User: Which surface of the target, a DUF6950 domain-containing protein from Betaproteobacteria, does this antibody Fv cover?

Target: MKLHDYITGHLGRPFEWGKHDCVLFAVGWLEQTTGRDFLGPYKPWGSAIEAARKVAKAGGLDLLFDQQLAPINPHRAVDGDLAIIRGTAYLFSGAHVVSVGEEGLVFKDRLEAAYAWSHQIQKEEA

Starting design: VH: QVQLVQSGAEVKKPGSSVKVSCKASGGNFRLYPTHWVRQAPGQGLEWMGGILPRLGTADYNQRFKGRVTITADESTSTAYMELSSLRSEDTAVYYCARLGEMDDDDELRDYWGQGTLVTVSS VL: DIVMTQTPLSLSVTPGQPASISCRSSQSPVGSFASLNLHWYLQKPGQSPQLLIYFISSRASGVPDRFSGSGSGTDFTLKISRVEAEDVGVYYCMQADDFTLTFGQGTKLEIK

Predicted starting complex, target first:
């Protein structure tokens, strides 16, 4: 599935921690494209607080992805690559990065991303 | 058990610099930020900045813009805070802390150093 | 950047009575983990701060159940159902946005 089809397929979904949230939106795309289980023992969760505890237990979202994906220069990121901004996962899409929030999709200028990982270049699983 | 041990008290002249060390034992020094928080006599807690050793990135309270440098040495598990251009109002106890570390029992824990008194007087 | 405002700044309570401390943030972080990183600390006289409540409402290990936290958005509350003499000190709220921290001004709790 192409990134634009993935994003479009999520436009009408209601936000719900553990089913459709900012973490699972980015992870759902990455799992689809890589075949990897990024969250493993840290999901499921049923609340924002439970999600925050599990991400903290893992050492942060950036550590979870850095263990499995190659880091890249954010200026050279392509559509579908991962950005993390202030502990939240986003996907690069054109001039923006996109995630989901309680009121729908959240967009930021791609220049706000200080770190990025390639969805196409994977690290060996430990 | 995580333990943070800070360098000893210092007396400094206005205009000079101070560098406080914070050596960690135990825990996940690389994975969790080390923060610096100060408290002037009779005042509240003031965050100065923090560093995440894994990424080598530091963030600073804009109130201290240009006067604070925070570094970490992973090989010794030691964080450093340097405050330059000291003024009398910089007289305070300076704490290092590792906040929000999850332990093996899924408990969120904070660890604070003992504090370092820095006195700035002429 | 976030400013955390506590009220009241001083509180004098008869032992056994309830106490309530409010904390308000200047920003409304919707849909981010930063909105959940609201914590409460107690600094007893002569001691380093101690974590009391984390993630708005979770009690830290060893904290009595007479302490509770609540809130959402920009408005948060710490409650003590029955104040005891050992509860004296200064209470701080703190919001963490990634690893940027903002403390409230503190609320001094005294026994009347």
């Amino acid at each position: 599935m192409k990134l634009h089809d993935y994003i479009t397929g999520h436009l009408g979904r209601p936000f719900e921690w553990g089913k459709h949230d900012c973490v699972l939106f980015a992870v759902g795309w990455l799992e689809q494209t890589t075949g990897r289980d990024f969250l493993g023992p840290y999901k499921p969760w049923g609340s924002a607080i439970e999600a925050a505890r599990k991400v903290a237990k893992a050492g942060g979202l950036d550590l979870l992805f850095d263990q499995q994906l190659a880091p890249i220069n954010p200026h050279r990121a392509v559509d579908g690559d991962l950005a993390i901004i202030r502990g939240t996962a986003y996907l690069f899409s054109g001039a923006h990065v996109v995630s989901v929030g309680e009121e729908g999709l959240v967009f930021k200028d791609r220049l706000e991303a200080a770190y990025a990982w390639s969805h196409q270049i994977q690290k060996e699983e430990a | 058990q995580v333990q943070l041990v800070q360098s000893g008290a210092e007396v400094k002249k206005p205009g000079s610099s101070v560098k406080v060390s914070c050596k960690a034992s135990g825990g996940n020094f690389r994975l969790y930020p080390t923060h610096w928080v100060r408290q002037a006599p009779g005042q509240g807690l003031e965050w100065m900045g923090g560093i995440l050793p894994r990424l080598g990135t530091a963030d600073y309270n804009q109130r201290f813009k240009g006067r604070v440098t925070i570094t970490a040495d992973e090989s010794t598990s030691t964080a450093y805070m340097e405050l330059s251009s000291l003024r009398s109002e910089d007289t305070a106890v300076y704490y290092c802390a590792r906040l929000g570390e999850m332990d093996d029992d899924d408990e969120l824990r904070d660890y604070w150093g003992q504090g370092t008194l820095v006195t700035v007087s002429s | 950047d976030i400013v955390m405002t506590q009220t009241p700044l001083s509180l004098s309570v008869t032992p056994g009575q309830p106490a309530s401390i409010s904390c308000r943030s200047s920003q409304s972080p919707v849909g981010s983990f930063a909105s959940l990183n609201l914590h409460w600390y107690l600094q007893k006289p002569g001691q380093s701060p101690q974590l009391l409540i984390y993630f708005i409402s979770s009690r830290a290990s060893g904290v009595p159940d007479r302490f509770s936290g609540s809130g959402s958005g920009t408005d948060f509350t710490l409650k003590i159902s029955r104040v005891e003499a050992e509860d004296v000190g200064v209470y701080y709220c703190m919001q963490a946005d990634d690893f940027t921290l903002t403390f409230g001004q503190g609320t001094k709790l005294e026994i009347k």

Model: It covers the target's helix from Ala48 to Lys57, a hydrophobic patch around Trp17 and Val23, and nearby Asp62, Leu63, Arg86 and Tyr115. HC and LC mark the antibody's heavy and light chains, each numbered sequentially. All structures and binding changes here come from computation, not measurement.

User: HC Tyr32 grazes target Ala56 and Gly59. Does the HC Tyr32→Asp variant hold on as well as before?

Model: Yes, about as well, by prediction. The aspartate finds no lasting contact, which suggests a peripheral position. The starting sequence remains the working design, the best so far.

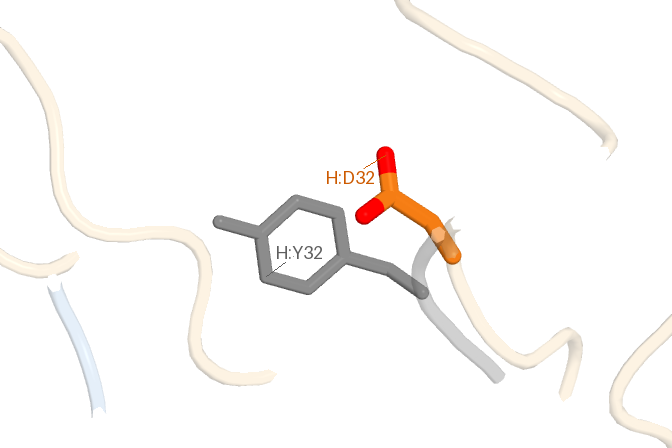
HC Tyr32→Asp, with the old binder laid onto the new pose, shows the old side chain in gray and the new in orange, with no target residue (otherwise blue) near enough to draw. In every panel, a dashed line is a polar contact in that particular model; only those that persist from model to model count as bonds in the text.

User: Is complex formation favoured by LC Phe33→Leu + LC Ala96→Gly? The phenylalanine rests against target Trp17, Val23, Ala51, Ala52 and Val55; the alanine makes no steady contact.

Model: Favoured, in the model, and both substitutions are kept. Leucine retains those contacts except Val55, glycine makes none, and HC Asp59 gains a hydrogen bond to target Tyr115. A smaller hydrophobic side chain may fit better, though this round cannot separate the two changes.

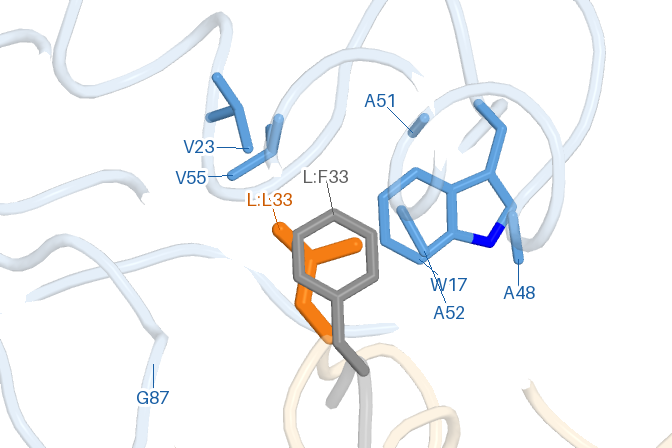
LC Phe33→Leu among target Trp17, Val23, Ala51, Ala52 and Val55.

User: LC Leu36 lies against target Ala48, Ile49 and Ala52, and LC Ser58 skims Ile49 and Arg53. Is LC Leu36→Ser + LC Ser58→Asp worth making?

Model: Probably, since a gain in binding is predicted, and both join the working design. LC Ser36 hydrogen-bonds to the target backbone at Ala48 and Ile49, and LC Asp58 forms a salt bridge with target Arg53. Either could explain the gain.

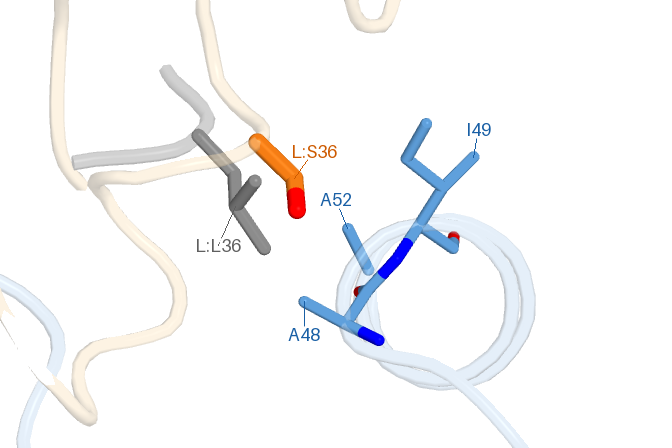
LC Leu36→Ser beside target Ala48, Ile49 and Ala52.

User: HC Met102 covers target Arg53, Ala56 and Lys57, and LC Asp97 leans on target Arg86. Does HC Met102→Gly + LC Asp97→Asn give the target a stronger partner?

Model: No, a far weaker one is predicted, so neither is kept. No reliable bound structure emerges. Losing methionine's cover over the helix is a plausible cause, but so is removing a negative charge beside the arginine.

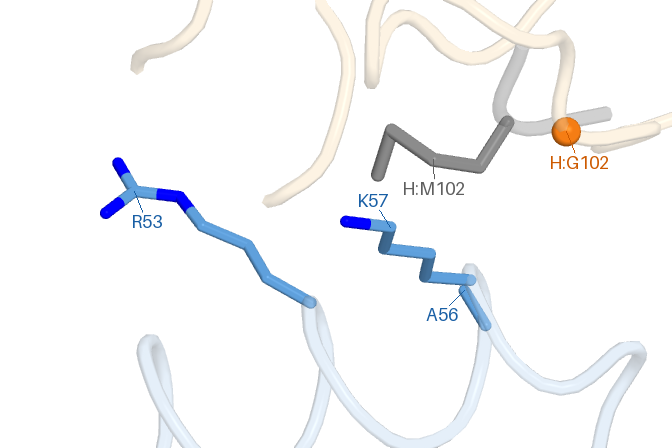
HC Met102→Gly with target Arg53, Ala56 and Lys57.

User: What does LC Ser32→Tyr + LC Asp58→Tyr do to binding? The serine lightly touches target Trp17, Cys22 and Arg86 to Thr88; the aspartate pairs with target Arg53.

Model: Predicted binding becomes much weaker, and the pair is dropped. The antibody cannot be placed with confidence, so crowding by either ring is only a guess.

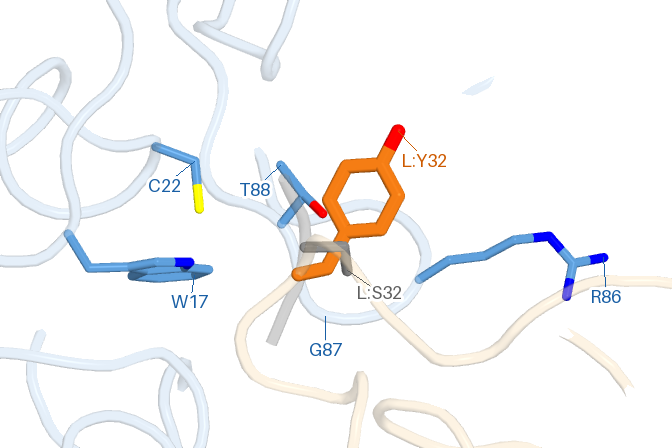
LC Ser32→Tyr with target Trp17, Cys22, Arg86, Gly87 and Thr88.

User: LC Leu33 now meets target Trp17, Val23, Ala51, Val55 and Leu61. Does LC Leu33→Phe alone hold on as well?

Model: No, less well in the model, so leucine stays. The ring misses target Leu61, and LC Ser36 loses its hydrogen bond to target Ala48. Isolated here, the extra bulk seems to disturb how the loop sits.

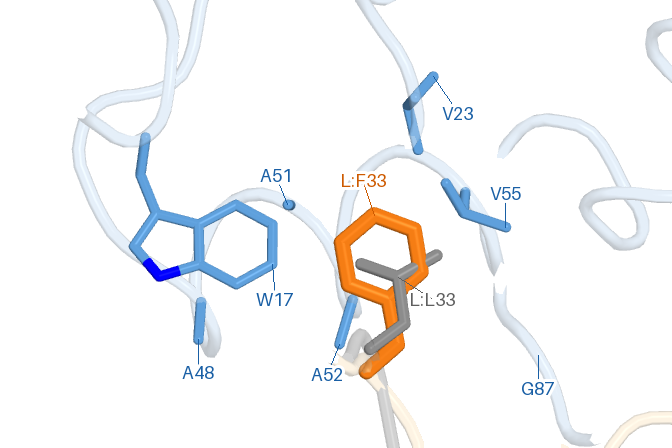
LC Leu33→Phe among target Trp17, Val23, Ala48, Ala51 and Val55.

User: HC Met102 lies along the target helix, and LC Ser36 bonds to its backbone. Does HC Met102→Asn + LC Ser36→Phe favour or disfavour the complex?

Model: The complex is computed to be strongly disfavoured, and neither carries forward. Asparagine trades methionine's packing for a hydrogen bond to the backbone of target Lys57. Phenylalanine touches target Ala48 and Ile49 but lacks serine's hydroxyl. Either trade could be costly.

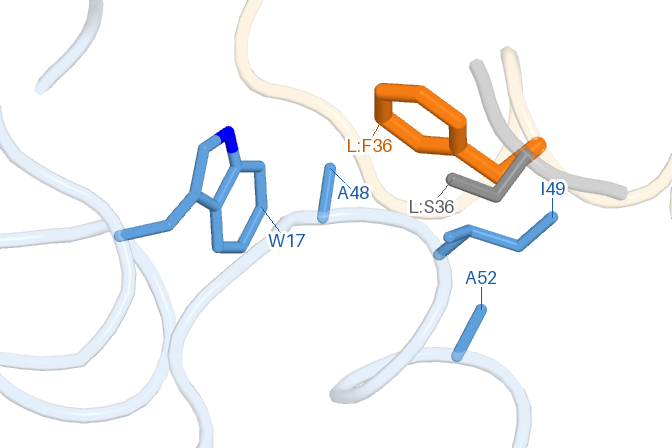
LC Ser36→Phe beside target Trp17, Ala48, Ile49 and Ala52.

User: HC Thr57 contacts target Tyr115, and HC Met102 still covers the helix. Is HC Thr57→Tyr + HC Met102→Trp worth it?

Model: Probably not; binding is predicted to fall sharply, so the working design stands. Both rings keep the old contacts, and tryptophan adds a hydrogen bond to the backbone of target Ala56. However, HC Arg54 loses its salt bridge to target Asp62, and HC Asp59 its bond to target Tyr115. The added bulk may displace these neighbours.

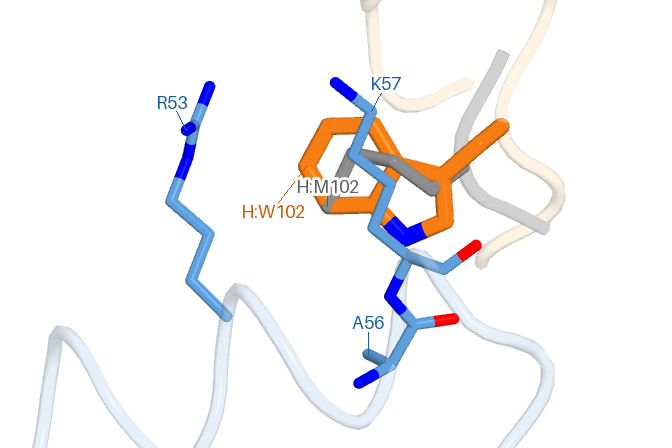
HC Met102→Trp against target Arg53, Ala56 and Lys57.

User: HC Leu52 only just reaches target Asp62. Does HC Leu52→Phe make a stronger partner?

Model: No, a roughly equivalent one is expected, and leucine stays. The ring finds no steady contact, so its larger surface apparently goes unused.

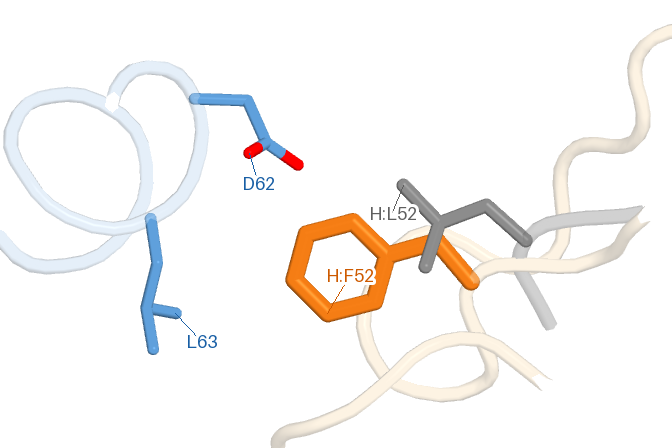
HC Leu52→Phe near target Asp62 and Leu63.

User: LC Phe55 sits against target Ala52, Arg53 and Ala56. What consequence does LC Phe55→His have?

Model: Modelled binding becomes far weaker, so phenylalanine remains. There is no trustworthy pose to inspect, but a smaller, more polar ring probably suits the two alanines and the arginine's hydrocarbon stem poorly.

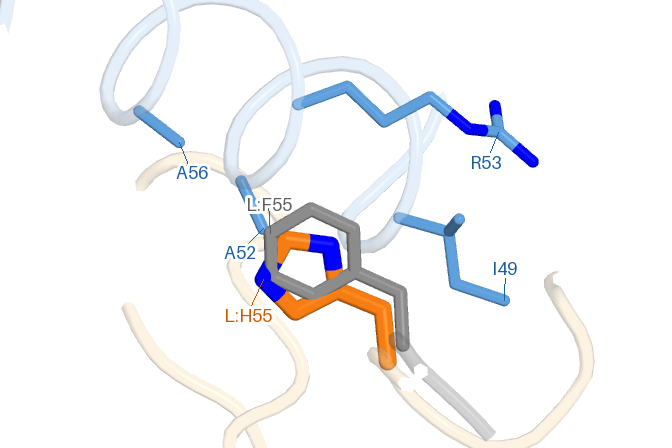
LC Phe55→His, laid onto the earlier design's pose, with target Ile49, Ala52, Arg53 and Ala56.

User: HC Asp59 bonds to target Tyr115, and LC Asp58 pairs with target Arg53. With HC Asp59→Asn + LC Asp58→Leu, does the antibody still hold on?

Model: Yes, about equally well by prediction, and the working design is unchanged. Asparagine only brushes the tyrosine, while leucine settles against target Ile49 and Arg53. The salt bridge appears replaceable, perhaps because packing compensates.

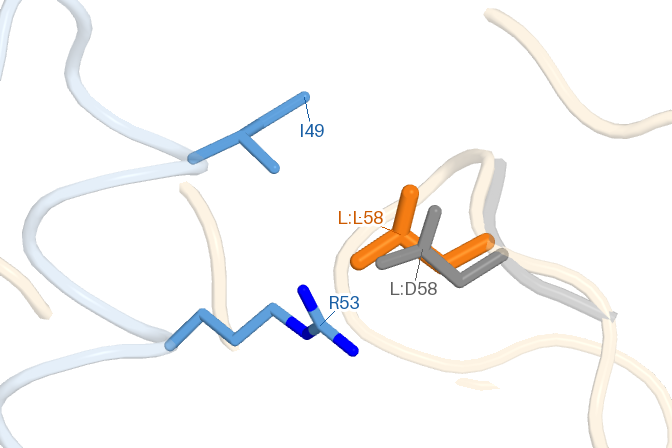
LC Asp58→Leu beside target Ile49 and Arg53.

User: Neither HC Leu99 nor LC Pro29 consistently touches the target. Is the complex favoured by HC Leu99→Val + LC Pro29→Ser?

Model: Favoured, the prediction says, and both are adopted. Neither new residue makes a steady contact, so the contacts leave this gain unexplained.

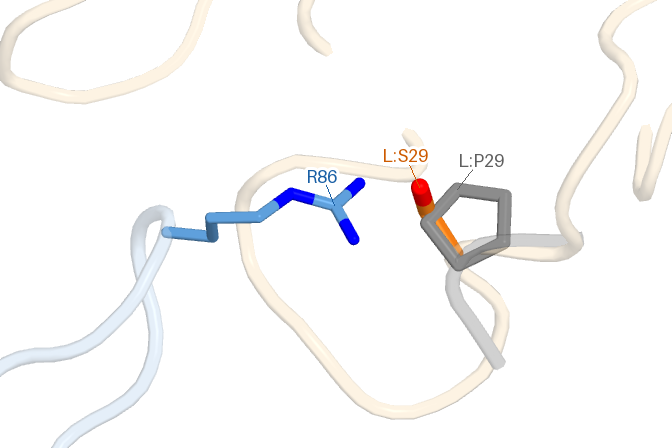
LC Pro29→Ser near target Arg86.

User: Is LC Leu33→Phe + LC Ser36→Leu worthwhile? The current leucine occupies the hydrophobic patch, and the serine bonds to target Ala48 and Ile49.

Model: Probably not; a large loss of binding is predicted, and both are discarded. Phenylalanine keeps the patch contacts, while LC Leu36 touches target Ala48 and Ala52 without the backbone bonds. The loss exceeds that from phenylalanine alone earlier, suggesting the serine matters.

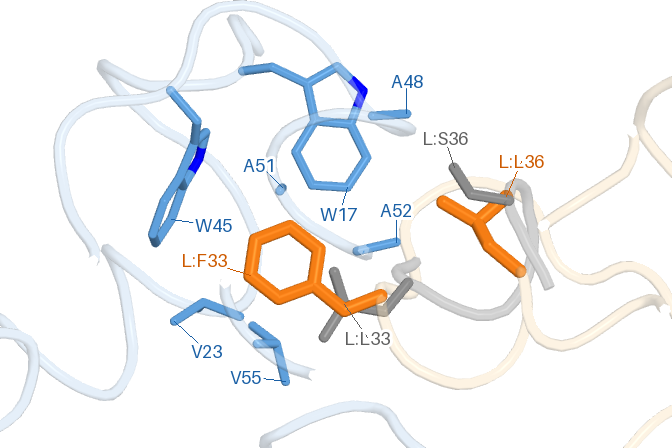
LC Leu33→Phe + LC Ser36→Leu among target Trp17, Val23, Trp45, Ala48 and Ala52.

User: With LC Leu33 in that patch and LC Asp58 paired with target Arg53, does LC Leu33→Phe + LC Asp58→Ser yield a stronger partner?

Model: No, a weaker one in the model, so neither stays. The new serine hydrogen-bonds to the arginine. Phenylalanine reaches more residues, yet LC Ser36 again loses its bond to target Ala48, so the ring alone could account for the decline.

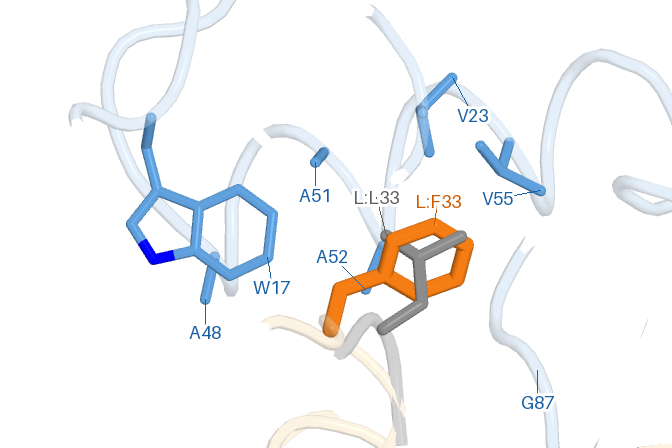
LC Leu33→Phe with target Trp17, Val23, Ala48, Ala52 and Val55.

User: LC Ser35 brushes target Trp17 and Ala48, and LC Phe99 contacts target Asp62 and Tyr115. How does LC Ser35→Arg + LC Phe99→Val affect binding?

Model: Computed binding weakens greatly, and the pair is set aside. Arginine reaches target Gly59 and Gly60 and forms a salt bridge with Asp62, while valine keeps only Tyr115. HC Met102 and HC Asp106 both lose contact with target Arg53, hinting at a wider rearrangement that the new bridge cannot repay.

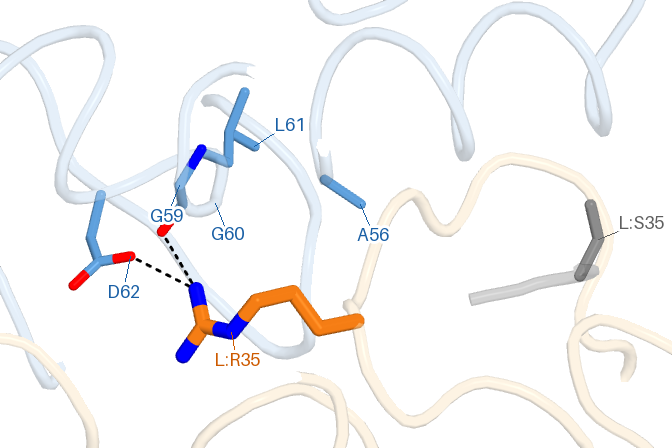
LC Ser35→Arg, with the old binder laid onto the new pose, near target Gly59, Gly60, Leu61 and Asp62.

User: HC Pro33 has no stable target contact. Does the HC Pro33→Thr variant hold on as well?

Model: Yes, and even better by prediction, so it is kept. Threonine makes no steady contact either, but HC Asp59 now also presses against target Tyr115. Replacing a rigid proline may let the loops settle differently.

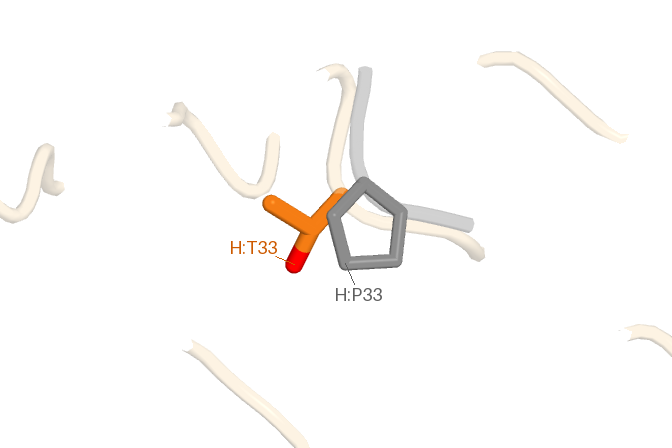
HC Pro33→Thr, with no target residue close enough to draw.

User: Which design is best overall?

Model: The one carrying HC Pro33→Thr + HC Leu99→Val + LC Pro29→Ser + LC Phe33→Leu + LC Leu36→Ser + LC Ser58→Asp + LC Ala96→Gly. It is predicted to bind far better than the start, with a confidently modelled interface.

Sequence: VH: QVQLVQSGAEVKKPGSSVKVSCKASGGNFRLYTTHWVRQAPGQGLEWMGGILPRLGTADYNQRFKGRVTITADESTSTAYMELSSLRSEDTAVYYCARVGEMDDDDELRDYWGQGTLVTVSS VL: DIVMTQTPLSLSVTPGQPASISCRSSQSSVGSLASSNLHWYLQKPGQSPQLLIYFISDRASGVPDRFSGSGSGTDFTLKISRVEAEDVGVYYCMQGDDFTLTFGQGTKLEIK

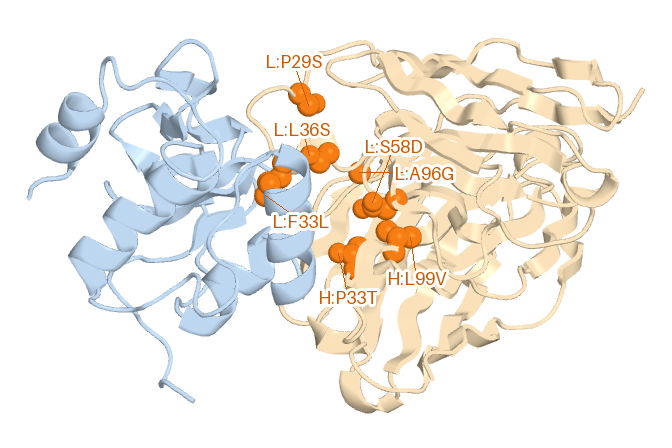
The whole final complex, with the target pale blue, the binder pale orange and side chains that differ from the start as orange spheres.

User: What does this target want from a binder?

Model: The predictions most clearly favour leucine over phenylalanine at LC 33, against target Trp17 and Val23, and a nonpolar ring at LC 55, against the helix. Paired substitutions also point to a small hydrogen-bonding serine at LC 36 and a flexible methionine at HC 102. At LC 58, either aspartate or leucine seems to suit target Arg53.

The modelled interface also uses HC Arg54 against target Asp62 and Asp66, and HC Asp106 against target Lys57, though no round varies either.

Substitutions without direct contact, as at HC 33, deserve a try. The predictions argue against histidine at LC 55 and, less certainly, against bulky residues at LC 32, 35 and 36 or replacing HC Met102.